A tyrosine on a surface loop marks the site on our target, a Streptomyces protein containing a barstar (barnase inhibitor) domain. Prolines and serines lie near it, and the neighbouring helices mix acidic and hydrophobic side chains.

Target sequence: MQISSGVTWMSVGEVEQVRAQAAQEGVPILTLLTGGIDDRDRIFEGFREGLPMDPPNYSSRSWEALSDSLFGGLLKIEASRVVIVWEDALKHESLDIGNPSEGLSILEEVADQLENRHITGEFAPKVVSVIVISDECGNDQGNDEK

Starting binder, a 75-residue minibinder: SEDEEAEEFLKELKELFKNYPNPEELVKKALKRIKDIHEDQRIVDPDLTFEQFLERHATVLKVLTPRWAVKAKKQ

Predicted complex (target, then binder):
Amino acid sequence: MQISSGVTWMSVGEVEQVRAQAAQEGVPILTLLTGGIDDRDRIFEGFREGLPMDPPNYSSRSWEALSDSLFGGLLKIEASRVVIVWEDALKHESLDIGNPSEGLSILEEVADQLENRHITGEFAPKVVSVIVISDECGNDQGNDEK
Amino acid sequence: SEDEEAEEFLKELKELFKNYPNPEELVKKALKRIKDIHEDQRIVDPDLTFEQFLERHATVLKVLTPRWAVKAKKQ
Repeated sequence: MQISSGVTWMSVGEVEQVRAQAAQEGVPILTLLTGGIDDRDRIFEGFREGLPMDPPNYSSRSWEALSDSLFGGLLKIEASRVVIVWEDALKHESLDIGNPSEGLSILEEVADQLENRHITGEFAPKVVSVIVISDECGNDQGNDEK
Repeated sequence: SEDEEAEEFLKELKELFKNYPNPEELVKKALKRIKDIHEDQRIVDPDLTFEQFLERHATVLKVLTPRWAVKAKKQ
């Protein structure tokens, strides 16, 4: 499977090819769902429900704590490569008003650090590919009827 | 004696950071983070002792500590 580490934007069709290839190679796929809303509570909820957390994050609202728990959780996966698909990050553009995407920044940082042997120490580096689905590339065939 | 256990843990943190600049401040920050994480776990597991928490998460905590030190240097 030839997907780079870090964040990549893909159409729905391209993601389906990645899912099929990952399944053939036994590469774990994790699904991140935030409801198309990029605010703090939705990001924390999505990470808790879709991504591994070690130590778990139950009520902490610290972005640093979330990043730490994601890093630790991904390390525990017994695979050298992991794919994260953020299916609904950009469902509605208007929901991203004035707030930086802390969720995306965390994913970029953790994926970069997991490849770095100086940070993972005694653990083998891990390739984490984060795929963000682009609504524009997925064809706008939504239901237009009201 | 409960203070003695906490002092032993603090001593281990000091060893981890002894070769970093401002090791005392790094130990303080690391301890605060570890304590905050422990308290968050107790929301769903109220009987979880600090020792049980450390034992359960020792491996990941060891990797998180260098991660925190790298971030502190860049600040």

That tyrosine is the target's Y58. The binder's second helix lies along its loop, while the third reaches from the target's P55 across D68 and F71 towards E109. Every structure and outcome here is a model's prediction, untested by experiment. Each mutant is made from the parent, the best binder so far, and compared with it.

## I43N

The binder's I43, on helix 2, only grazes the target's S59. In the prediction, I43N behaves as a binder equivalent to the parent and is not kept. The asparagine hydrogen-bonds to S59, but the binder's Q41 loses its bond to the backbone of target P56, so the changes may cancel.

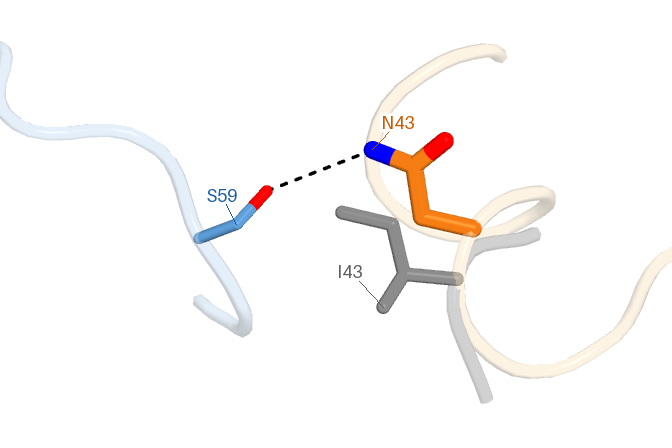
I43N beside the target's S59, with the old side chain in gray, the new one in orange and target residues in blue. Throughout, dashed lines are the polar contacts of just the one model drawn; the text follows the consensus of the predictions, so the two can differ.

## R42K

The binder's R42, also on helix 2, has no lasting contact with the target. The computed binding call for R42K is a large gain, and this mutant becomes the parent. The lysine makes no steady contact either, and elsewhere the binder's R33 loses its salt bridge to target E64 and its R67 stops packing against target S67. The contacts do not explain the gain.

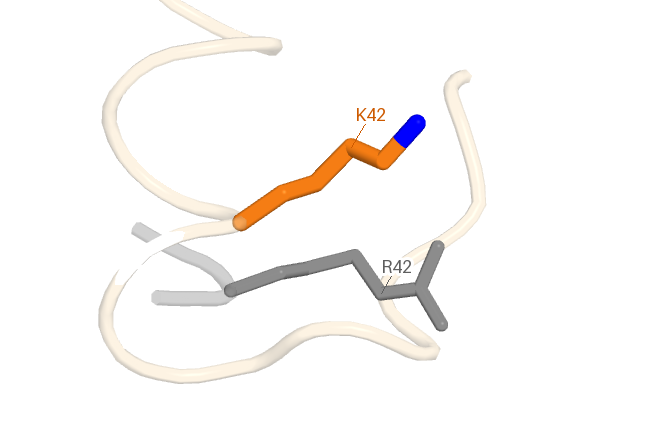
R42K, with no target residue near enough to be drawn.

## D40H/I43P/V44I

On helix 2, D40 hydrogen-bonds to the backbone of the target's Y58, S59 and S60, and to S59's side chain. In this parent, I43 and V44 both rest against Y58. If D40H/I43P/V44I goes ahead, the parent is predicted to remain by far the better binder.

I44 still meets Y58, but P43 merely brushes S59, and H40 is left with a bond from its own backbone to S59 and packing against S60. Histidine is probably a poor substitute for a carboxylate gathering backbone NH groups, and proline can distort a helix, but their effects cannot be separated here.

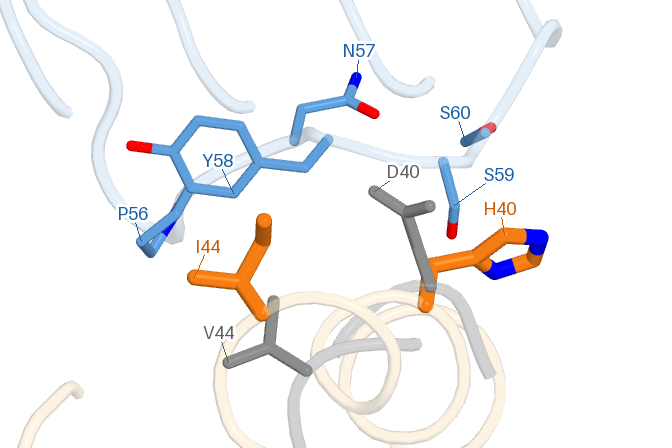
D40H and V44I against the target loop from P56 to S60.

## Q41F

The binder's Q41 hydrogen-bonds to the backbone of the target's P56 and lies against Y58. The expectation is that Q41F greatly weakens binding. The model cannot place this mutant reliably, so there are no new contacts to read. Phenylalanine adds bulk and cannot make the amide's hydrogen bond, and either could matter.

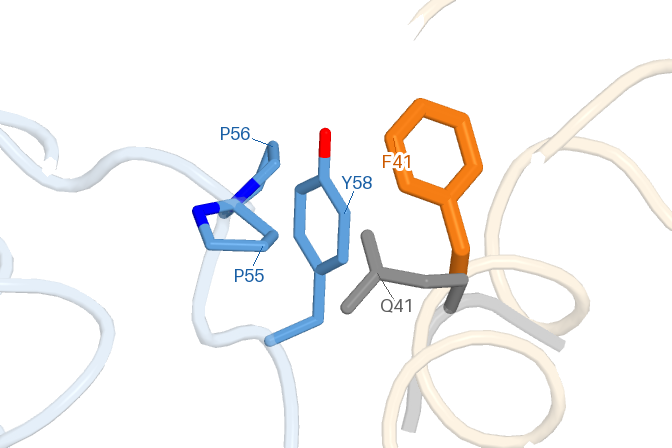
Q41F near the target's P55, P56 and Y58.

## Q41Y

Q41Y replaces the same glutamine, with its P56 bond and Y58 packing, by a ring bearing a hydroxyl. If it is introduced, predicted binding weakens sharply. The tyrosine packs against the target's P56 and Y58 without restoring the bond, and the binder's H57 comes away from target P55. Both aromatic results suggest that ring packing cannot stand in for a slim hydrogen-bond donor here.

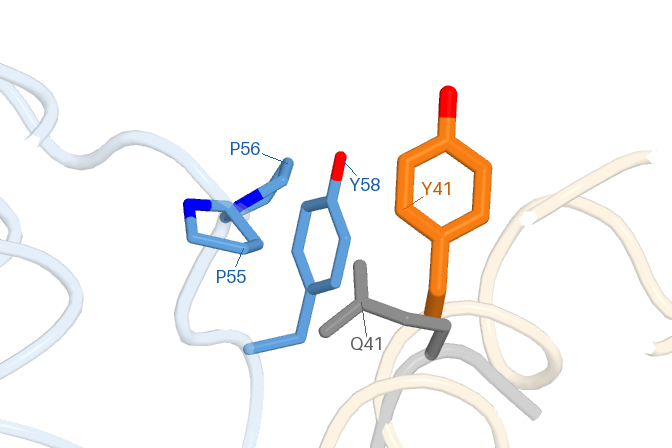
Q41Y near the target's P55, P56 and Y58.

## R33K/V60R/L64N

The binder's R33, on helix 2, touches the target's E64 and forms a salt bridge with D68. On helix 3, V60 sits against target D54 and P55, and L64 against target D68 and F71. Compared with the parent, R33K/V60R/L64N produces much looser modelled binding, and no trustworthy bound arrangement emerges. Making both hydrophobic side chains polar is a plausible cause, though the shorter lysine could contribute.

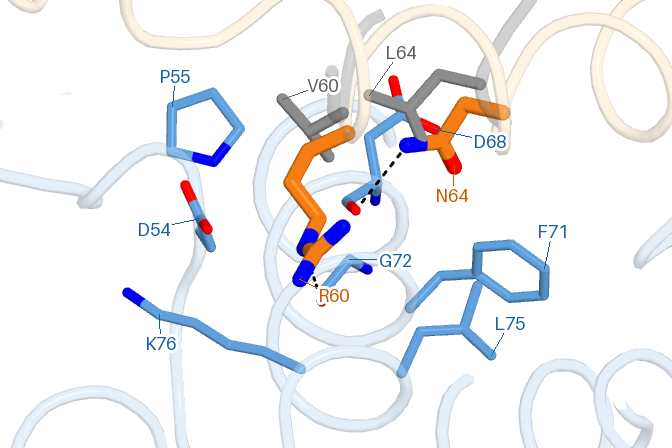
V60R and L64N among target residues including D54, P55, D68 and F71.

## V44L

The binder's V44 leans on the target's Y58. In the model, V44L behaves as a severely compromised binder, whose position on the target is uncertain. Leucine is also hydrophobic, but it is longer and branches farther from the backbone, so the space beside Y58 may suit only a compact group.

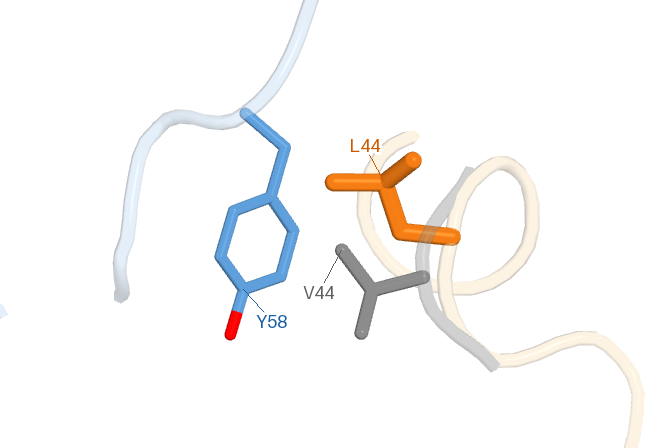
V44L beside the target's Y58.

## K62R

The binder's K62, on helix 3, makes no persistent target contact. The predicted binding call for K62R is no change, and the parent stays. Arginine keeps the charge and likewise finds no steady partner, which suggests that this position lies outside the working interface.

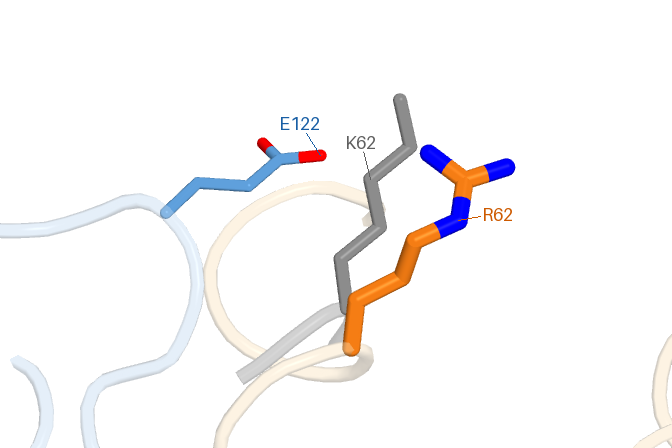
K62R with the target's E122.

## T59R

The binder's T59, on helix 3, just reaches the target's F123. If T59R goes ahead, the parent is expected to be much the better binder. The arginine packs against target E122 and F123 and forms a salt bridge with E122. Meanwhile, the binder's D40 loses its packing against target Y58 and S59, and its R33 leaves target E64. The new pairing may shift the binder at the expense of helix 2, so always check the far end of an interface.

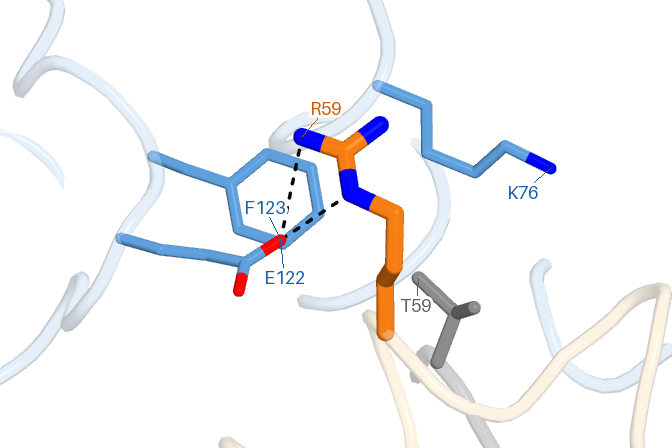
T59R near the target's K76, E122 and F123.

## I43E/P66V/R67K

The binder's I43 packs against the target's Y58, and P66, in helix 3, has no steady partner. The binder's R67 hydrogen-bonds to target S67 and Q113, forms salt bridges with D68 and E109, and touches F71 and I119. The prediction is that I43E/P66V/R67K strengthens binding, and all three mutations are carried forward.

E43 hydrogen-bonds to target S59, V66 reaches I119, and K67 retains only the D68 bridge and packing against F71 and Q113. Elsewhere, the binder's F53 meets target P55, its H57 bonds to D54, and its V60 trades P55 for K76. Removing the proline may regularize the helix, but no mutation can be credited alone. A bond to S59 was not enough in I43N.

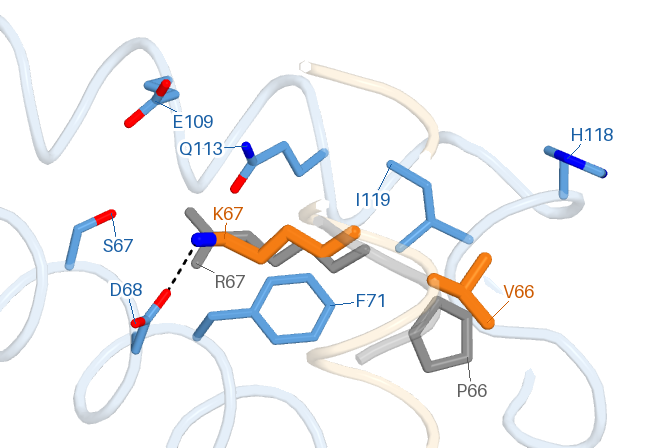
R67K and P66V facing target residues including D68, F71, Q113 and I119.

## F53Y

The binder's F53, on helix 3, now rests on the target's P55. If F53Y is introduced, computed binding falls steeply. The tyrosine hardly reaches P55, and the binder's E43 stops packing against target S59. The added hydroxyl may be hard to accommodate in this nonpolar contact, displacing the ring.

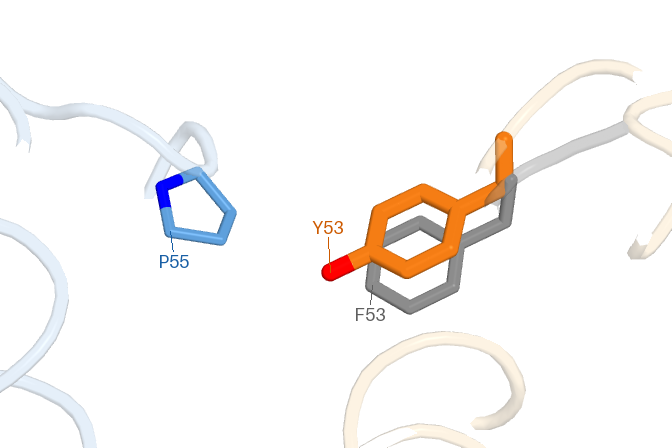
F53Y beside the target's P55.

## V44I/F53L/K67S

The binder's V44 and F53 touch the target's Y58 and P55 respectively, while K67 pairs with target D68 and lies along F71 and Q113. Against the parent, V44I/F53L/K67S produces far looser predicted binding.

I44 keeps Y58, but L53 has no stable target contact. S67 of the binder touches F71 and hydrogen-bonds to Q113, without the salt bridge. The binder's D40 also loses its bonds to the backbone of target Y58 and S59. Any of these losses could contribute.

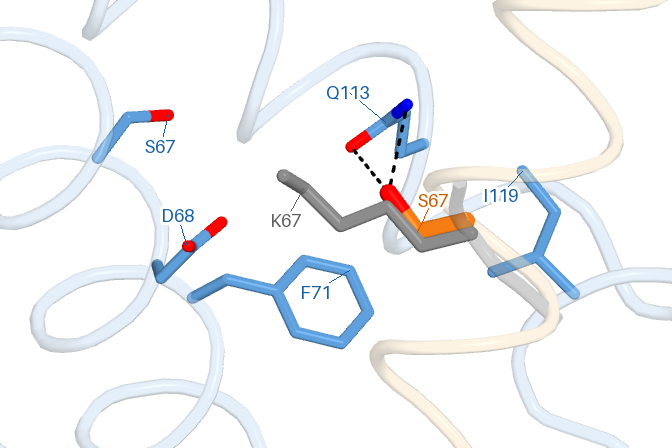
K67S near target residues including D68, F71 and Q113.

## R33H/H57V/K67T

The binder's R33 and K67 both form salt bridges with the target's D68, and H57, on helix 3, bonds to target D54 while touching P55. R33H/H57V/K67T behaves in the model as a badly compromised binder.

H33 hydrogen-bonds to target E64 and D68, V57 keeps only P55, and T67 keeps F71 and Q113. Much of the packing survives while the salt bridges and the D54 bond vanish, which suggests that these polar pairings matter as a group.

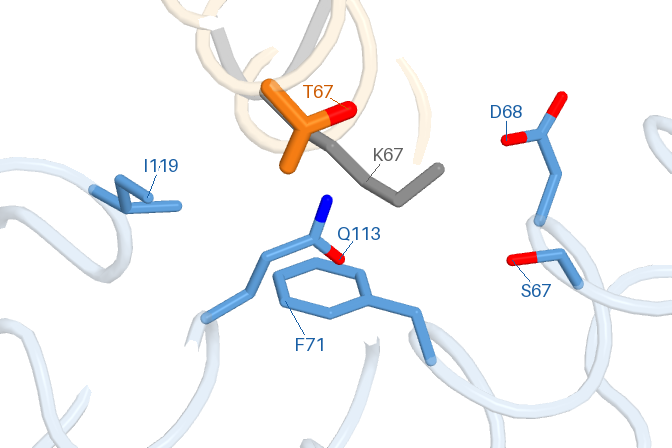
K67T near target residues including D68, F71 and Q113.

## L64Y

The binder's L64 lies against the target's D68 and F71. The modelled binding call for L64Y is a loss. The tyrosine keeps both partners, adds target P55 and hydrogen-bonds to the backbone of D54 and D68. These richer contacts do not explain the result, although fitting a large ring and burying its hydroxyl may cost more than they return.

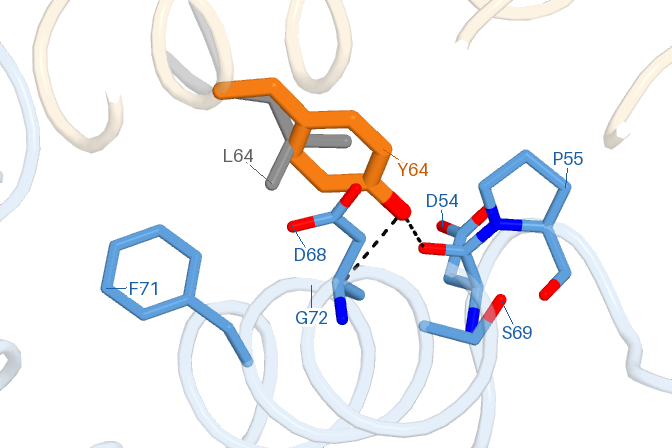
L64Y among target residues including D54, P55, D68 and F71.

## V60A

The binder's V60 sits against the target's D54 and K76. If V60A goes ahead, the parent is predicted to be the better binder by a wide margin. Alanine holds no steady contact with the target. Trimming valine's methyl groups probably leaves a gap in the interface.

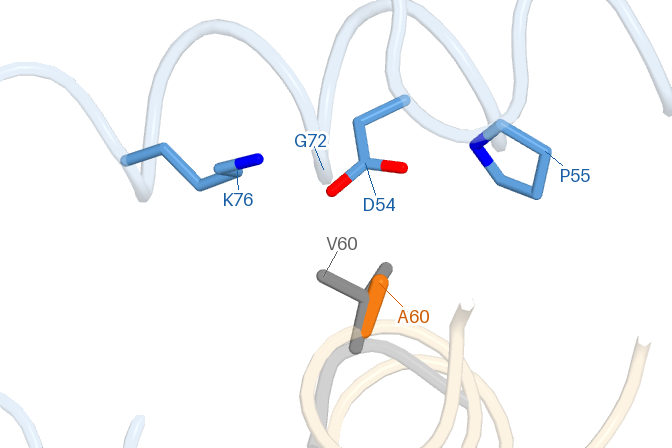
V60A near the target's D54, P55, G72 and K76.

## Q41E/H57F/L64F

The binder's Q41 bonds to the backbone of the target's P56 and touches Y58, H57 engages target D54 and P55, and L64 meets target D68 and F71. The expectation is that Q41E/H57F/L64F weakens binding greatly.

E41 touches only P55, F57 packs against P55 and P56, and F64 spreads across P55, D68, F71 and G72. The hydrogen bonds from positions 41 and 57 disappear, as do those from the binder's D40 to the Y58 and S59 backbone. Extra aromatic packing apparently cannot compensate, though the blame cannot be divided.

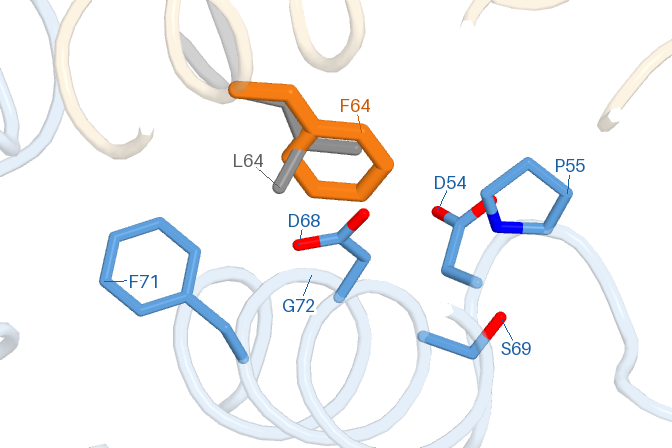
L64F among target residues including P55, D68, F71 and G72.

## L64I

L64I moves the branch of the binder's leucine, which touches the target's D68 and F71, closer to the backbone. If it is introduced, predicted binding improves, and the mutation is kept. Isoleucine has the same partners, while the binder's V60 gains target G72 and its E43 loses packing against target S59. Taken with L64Y, this suggests that a compact aliphatic shape seats the helix better than a ring does.

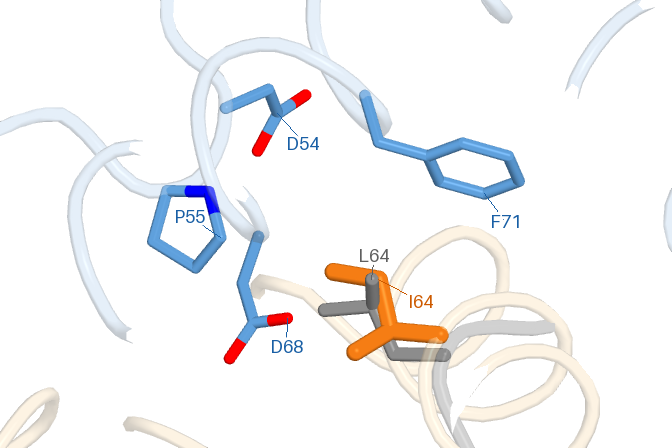
L64I near the target's D54, P55, D68 and F71.

## What the target wants

The best design carries R42K/I43E/L64I/P66V/R67K. It is predicted to bind far better than the start, and the model is confident of its interface.

Final binder: SEDEEAEEFLKELKELFKNYPNPEELVKKALKRIKDIHEDQKEVDPDLTFEQFLERHATVLKVITVKWAVKAKKQ

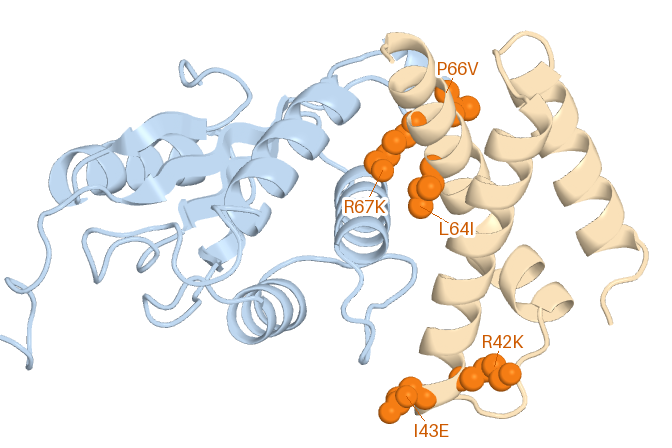
The final complex, with the target in pale blue, the binder in pale orange and the side chains that differ from the start as orange spheres.

Along the target's Y58 loop, the predictions favor a binder with aspartate at 40 to grip the backbone, glutamine at 41 to bond to P56, and a compact valine at 44. Glutamate at 43 reaches S59, and lysine is preferred to arginine at 42 for reasons the contacts do not reveal.

On helix 3, they favor phenylalanine at 53 against target P55, histidine at 57 beside D54, and branched hydrophobic side chains at 60 and 64. The binder's V63, V66 and V70 cover the patch around target I119. Positive side chains meet the target's acids: R33 and K67 pair with D68, K71 with E109, and K74 with D112. Several of these residues are never varied alone, so the evidence for them is weaker.

The predictions argue against rings at 41, leucine at 44, tyrosine at 53 or 64, arginine at 59 and alanine at 60. Across this site, they favor side chains that fit closely and preserve the loop's hydrogen bonds over larger ones that simply touch more of the target.